Nanobody variants against Clostridioides difficile small ribosomal subunit protein bS6

Target, bS6: MRNYELVYVVKPNSDEEVREAILNKVKEVVATDGEIVKVDTWGTKKLAYPIAKFTEGFYVLVNFKSAVDVPKEIDRNLKINENVIRHMIVVA

Starting binder, a nanobody of 123 residues: QLQLVESGGGLVQAGGSLRLSCTASGFLLVMGWFRQGPGKEREFVASIRLFSGSTNYADSVKGRFTISRDNAKNTLYLQMNSLKSEDTAVYYCAAGEDMQVDLLRVPEGYLYWGKGTRVTVSS

The site on bS6 was mostly strand surface, with hydrophobic and aromatic side chains (V7, W42, Y59, L61, M88, V90) alongside charged ones (E5, K45, K46, R86) and a loop carrying A48 and Y49. At the start, binder F27, L29, F51 and M99 covered the hydrophobic part. Binder F27 also made a main-chain hydrogen bond with target K46, and binder E97 formed a salt bridge with target R86.

All structures and binding effects were computed, not measured. Residues are numbered sequentially along each chain, without an antibody numbering scheme.

The first mutation, R49->Q, was expected to weaken the complex. Binder R49 had only grazed target E5, V91 and A92, yet with glutamine the binder could not be placed reliably. Losing a positive charge near the acidic E5 was a possible cause.

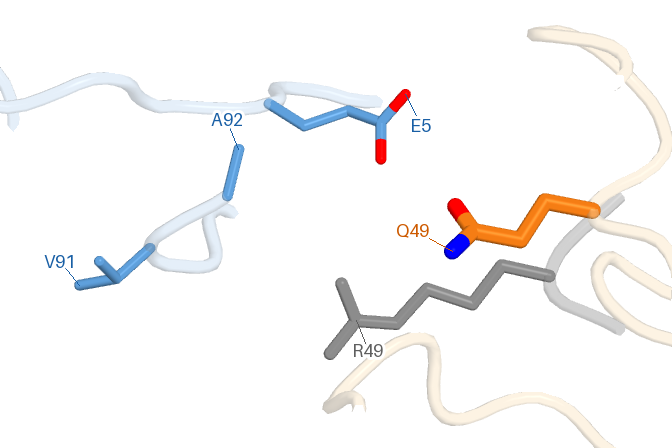
R49->Q near target E5, V91 and A92, with the old side chain in gray, the new one in orange and target residues in blue. These views use one predicted model apiece and draw its polar contacts as dashes; some don't hold up in repeat predictions, and the text doesn't count them.

The E97->K variant was predicted to be a weaker binder than the starting design. Binder E97 had rested against target Y49 and paired with R86, while the lysine variant had no dependable pose. Reversing the charge probably turned attraction to R86 into repulsion.

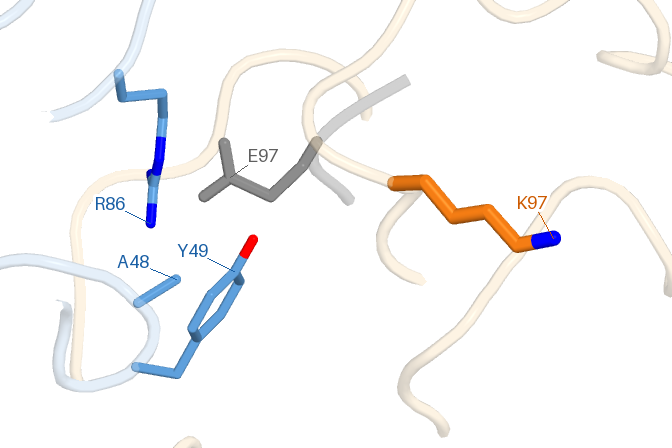
E97->K with target A48, Y49 and R86.

Judged against the starting design, the E97->D variant's modelled hold on the target was firmer. Aspartate, one methylene shorter, kept the packing and the salt bridge, and added a hydrogen bond to target Y49 and a backbone hydrogen bond to R86. Elsewhere, binder S52 gained a hydrogen bond to target E5. The shorter acid seemed to fit this polar spot better, and the variant became the best design so far.

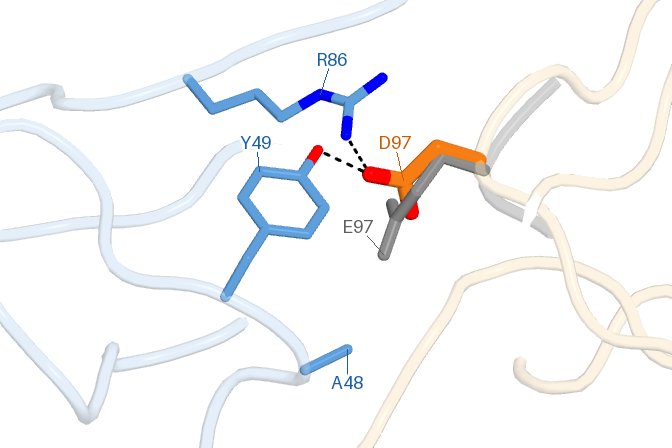
E97->D with target A48, Y49 and R86.

Placed together in the best design so far, L29->F and M99->L appeared unfavorable to predicted binding. Binder L29 had lain against target Y59, and M99 against V7, M88 and V90. The variant gave no trustworthy pose. Both replacements were hydrophobic, which suggested a problem of shape, though this pair could not show at which position.

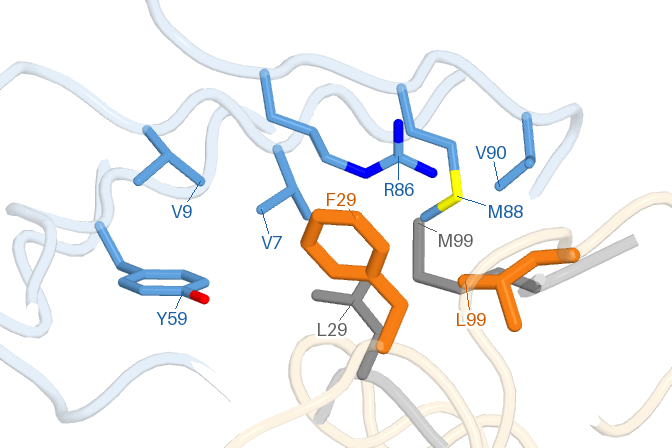
L29->F and M99->L with target V7, Y59, M88 and V90.

The pair L28->G and M99->F was expected to weaken the complex greatly. Glycine removed the side chain that had leaned on target A48 and Y49, while phenylalanine put a rigid ring where methionine had fitted against V7, M88 and V90. No reliable complex emerged. Lost packing, a floppier loop or crowding could each have contributed.

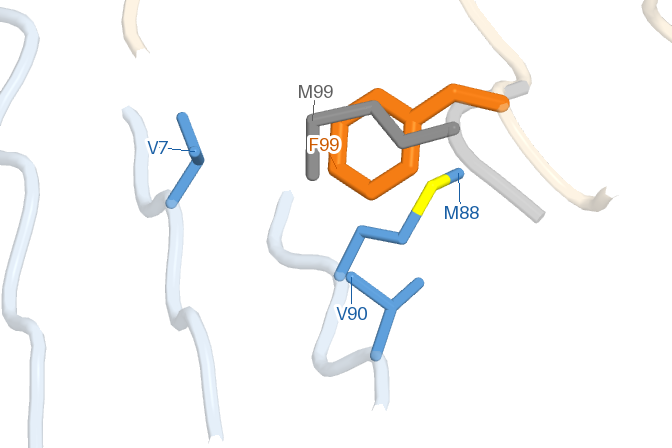
M99->F with target V7, M88 and V90.

The D98->N variant was about the same as the best design so far in computed binding. Both the acid and the amide only brushed target M88, so the charge seemed to matter little here. The mutation was not kept.

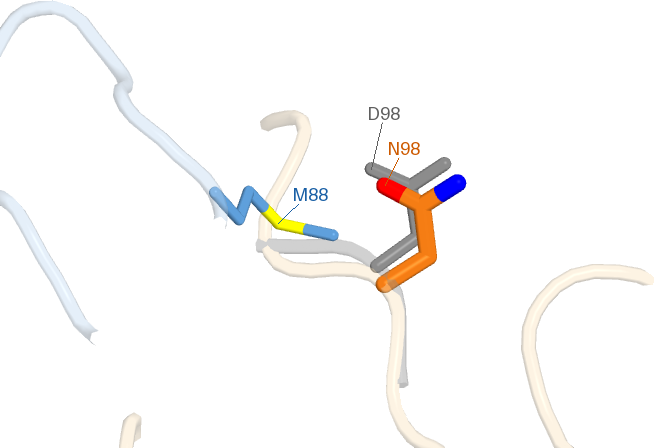
D98->N beside target M88.

Compared with the best design so far, the M99->V variant's predicted hold was looser. Methionine had reached target V7, M88 and V90, whereas valine kept no lasting contact. Binder D97 also lost its packing on target Y49 and its backbone hydrogen bond to R86. The short, branched side chain apparently fell short of the patch and unsettled the surrounding loop.

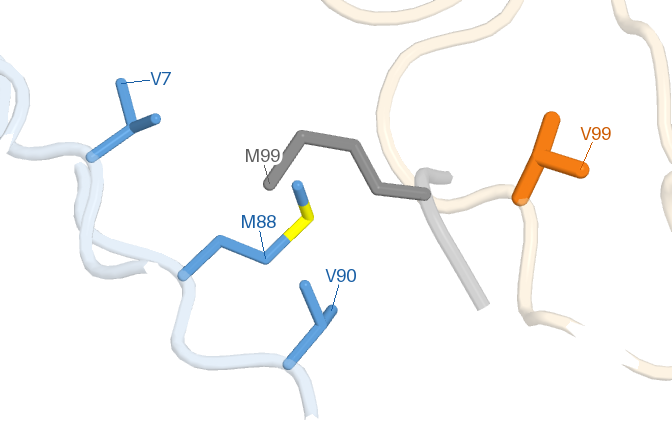
M99->V with target V7, M88 and V90.

On its own, L29->F seemed unfavorable to modelled binding. Leucine had touched target Y59, and with the larger ring the binder's position became uncertain, perhaps for lack of room. This mutation could have accounted for the earlier loss with M99->L, leaving the effect of that leucine unknown.

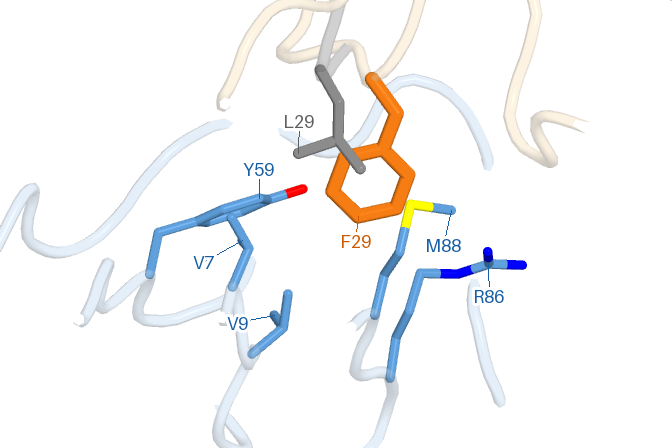
L29->F with target V7, V9, Y59 and M88.

D97->V was expected to weaken the complex severely. Aspartate had hydrogen-bonded to target Y49 and formed a salt bridge with R86. A valine side chain can do neither, and the variant found no convincing pose. Together with the lysine result, this pointed to a need for an acid here.

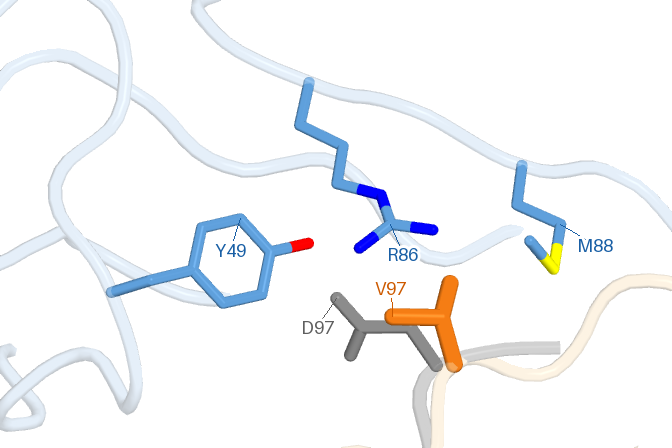
D97->V, laid onto the earlier design's pose, with target Y49, R86 and M88.

The Y112->R variant was predicted to bind about as well as the best design so far. Binder Y112 had only skimmed target A48 and Y49, and arginine made no persistent contact. The position appeared peripheral, and tyrosine stayed.

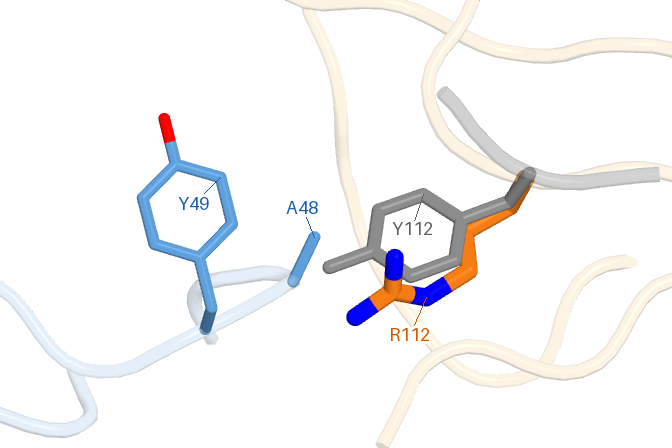
Y112->R near target A48 and Y49.

With F27->Y and V101->R together, the computed hold was firmer than that of the best design so far. Binder Y27 kept the packing on target K45 and the main-chain hydrogen bonds with K46 and A48, but no longer touched Y59. Binder F51 also lost contact with target V7. Where V101 had had no steady partner, R101 hydrogen-bonded to the backbone of target A92, although it came near the like charge of target R2. The new bond may have outweighed these costs, but neither mutation was tried alone. Both were carried forward.

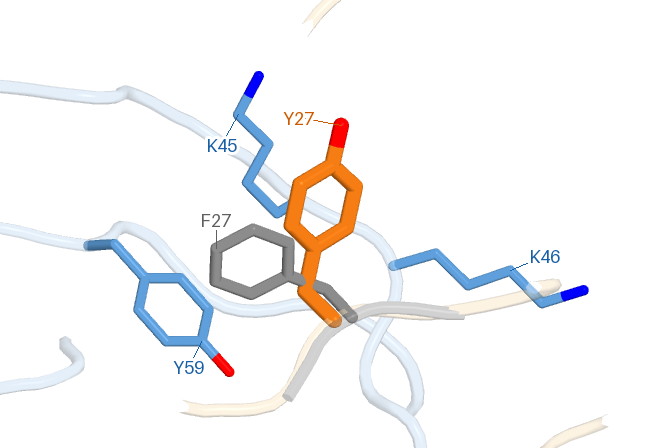
F27->Y with target K45, K46 and Y59.

Added to this design, F51->R and M99->V seemed highly unfavorable to predicted binding. Binder F51 had sat against target W42 and Y59, and M99 against E5, V7, M88 and V90. The variant could not be positioned with confidence. Valine had already done poorly alone, and a charge against the aromatic patch plausibly added to the loss.

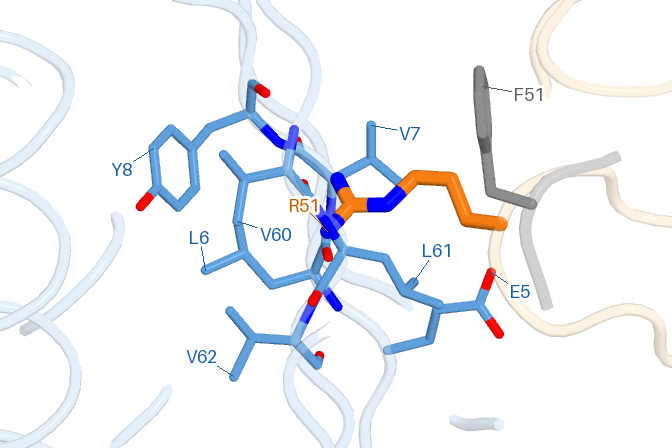
F51->R, laid onto the earlier design's pose, with target E5, V7 and L61.

R49->F was expected to weaken the complex sharply. By now binder R49 formed a salt bridge with target E5 and a hydrogen bond to the backbone of V91. A phenyl ring can supply neither, which probably explained why no reliable pose was found.

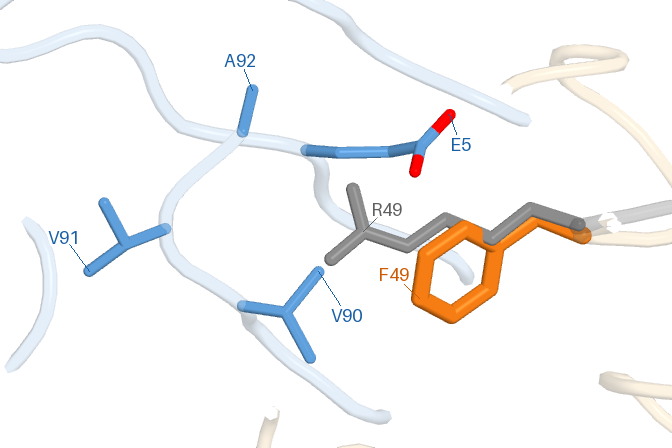
R49->F with target E5, V90, V91 and A92.

The Q100->F variant was modelled as a far weaker binder than the best design so far. Glutamine had scarcely reached target V90, and phenylalanine did pack against it, but binder R49 lost its hydrogen bond to the backbone of target V91. The added hydrophobic contact may have come at the price of a more valuable polar one.

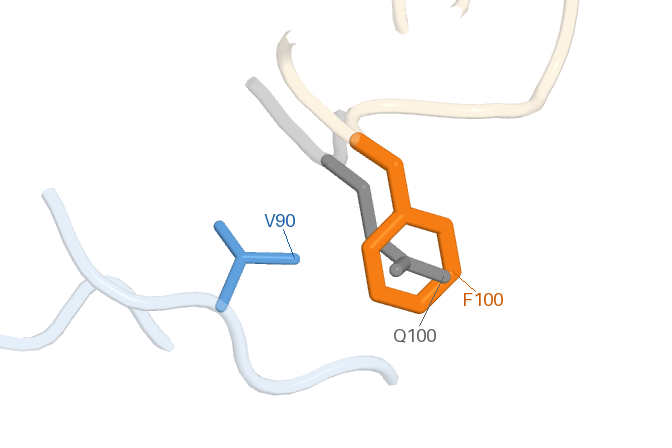
Q100->F beside target V90.

Judged against the best design so far, the R49->I variant's predicted hold was looser. The salt bridge to target E5 and the hydrogen bond to V91 disappeared, and isoleucine made no stable contact in their place. It was presumably too short and too nonpolar for these partners.

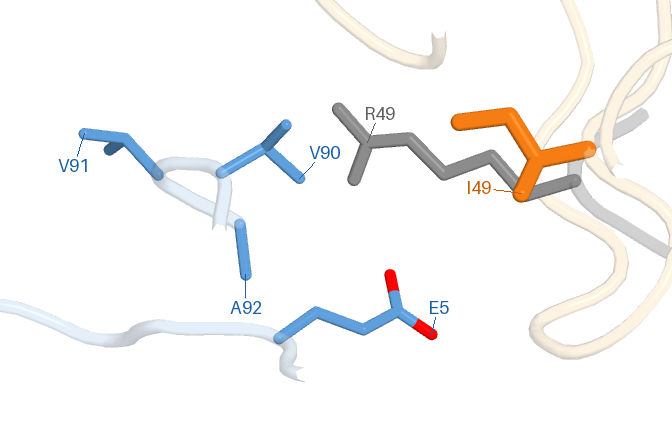
R49->I with target E5, V90, V91 and A92.

In the calculations, R49->G appeared strongly unfavorable to binding. Glycine left no side chain to reach target E5 or V91, and the binding pose was uncertain. Since glycine adds no bulk, the losses at this position seemed to reflect the missing arginine and not crowding alone.

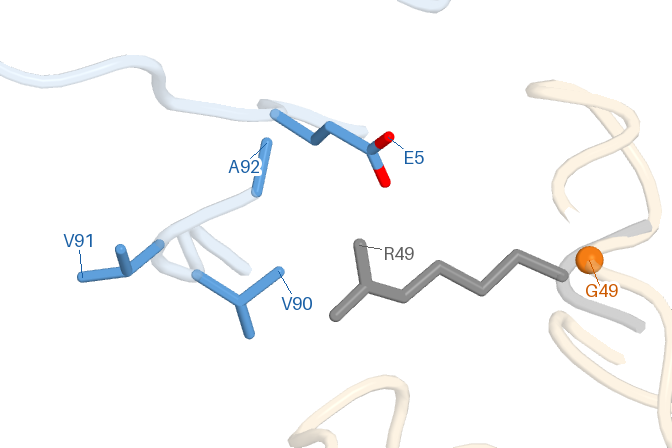
R49->G with target E5, V90, V91 and A92.

R49->E combined with Y112->L was expected to weaken the complex greatly. Glutamate put a negative charge where arginine had paired with target E5, while leucine replaced a tyrosine that only brushed target A48 and Y49. No dependable pose resulted. The earlier single mutations made position 49 the likelier cause, although this variant did not separate the two.

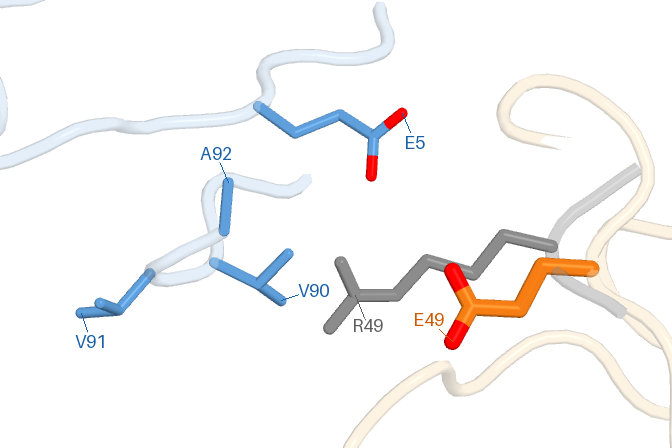
R49->E with target E5, V90, V91 and A92.

The L50->F variant was predicted to be a far stronger binder than the best design so far. Neither side chain made steady contact with the target, although binder N71 gained a hydrogen bond to target K45. The contacts did not explain so large a gain. The ring may have helped to position its binder neighbors R49 and F51. The mutation was kept.

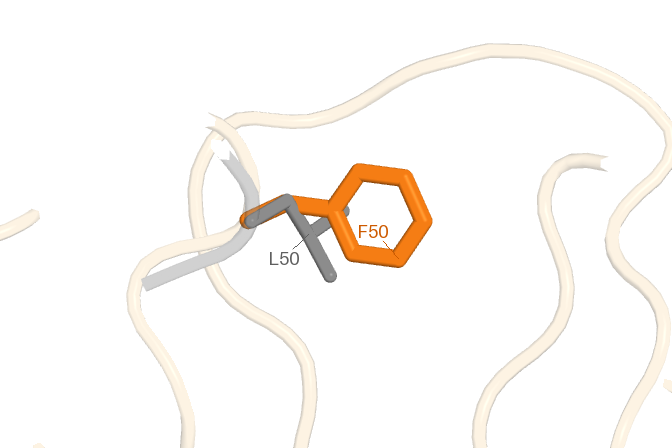
L50->F, with no target residue close enough to be drawn.

Against this updated design, the R49->L variant's computed hold was much looser. Arginine had still linked target E5 and the backbone of V91, and with leucine the binder could not be placed reliably. As with isoleucine and phenylalanine, a nonpolar side chain seemed unable to stand in for those bonds.

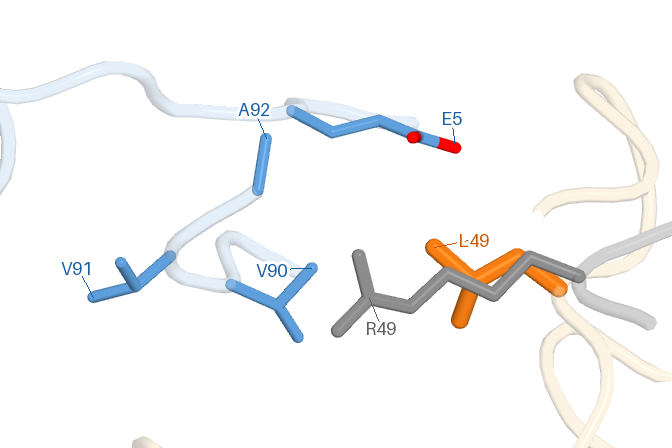
R49->L with target E5, V90, V91 and A92.

The best design overall carried F27->Y, L50->F, E97->D and V101->R, and was predicted to bind far better than the start, with a confidently modelled interface.

Final binder: QLQLVESGGGLVQAGGSLRLSCTASGYLLVMGWFRQGPGKEREFVASIRFFSGSTNYADSVKGRFTISRDNAKNTLYLQMNSLKSEDTAVYYCAAGDDMQRDLLRVPEGYLYWGKGTRVTVSS

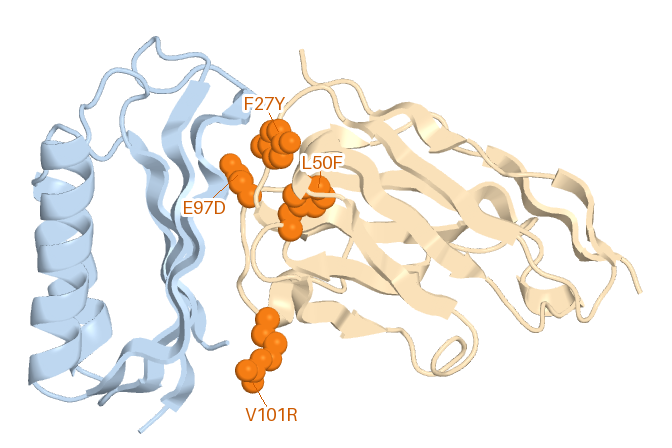
The whole final complex, with the target in pale blue, the binder in pale orange and the side chains that differ from the start as orange spheres.

The predictions favored a binder that covered the hydrophobic strands of bS6 and matched two of its charges. At binder position 49 they favored arginine, which reached target E5 and the backbone of V91 and outperformed every replacement tried. At binder position 97 they favored an acid facing target Y49 and R86, with aspartate preferred to glutamate.

For packing, the favored binder had a long, flexible M99 on target V7, M88 and V90, L29 on V7 and M88, an aromatic F51 on W42 and Y59, and L28 on A48 and Y49, although the last two were only mutated in pairs. Binder Y27, bonded through its main chain to target K46 and A48, was favored jointly with R101, which reached target A92. Phenylalanine was preferred at binder position 50 despite having no steady target contact, while positions 98 and 112 each tolerated the single mutation tried. The predictions argued against removing or reversing the charges at binder positions 49 and 97, shortening 99 to valine, and placing phenylalanine at 29 or 100.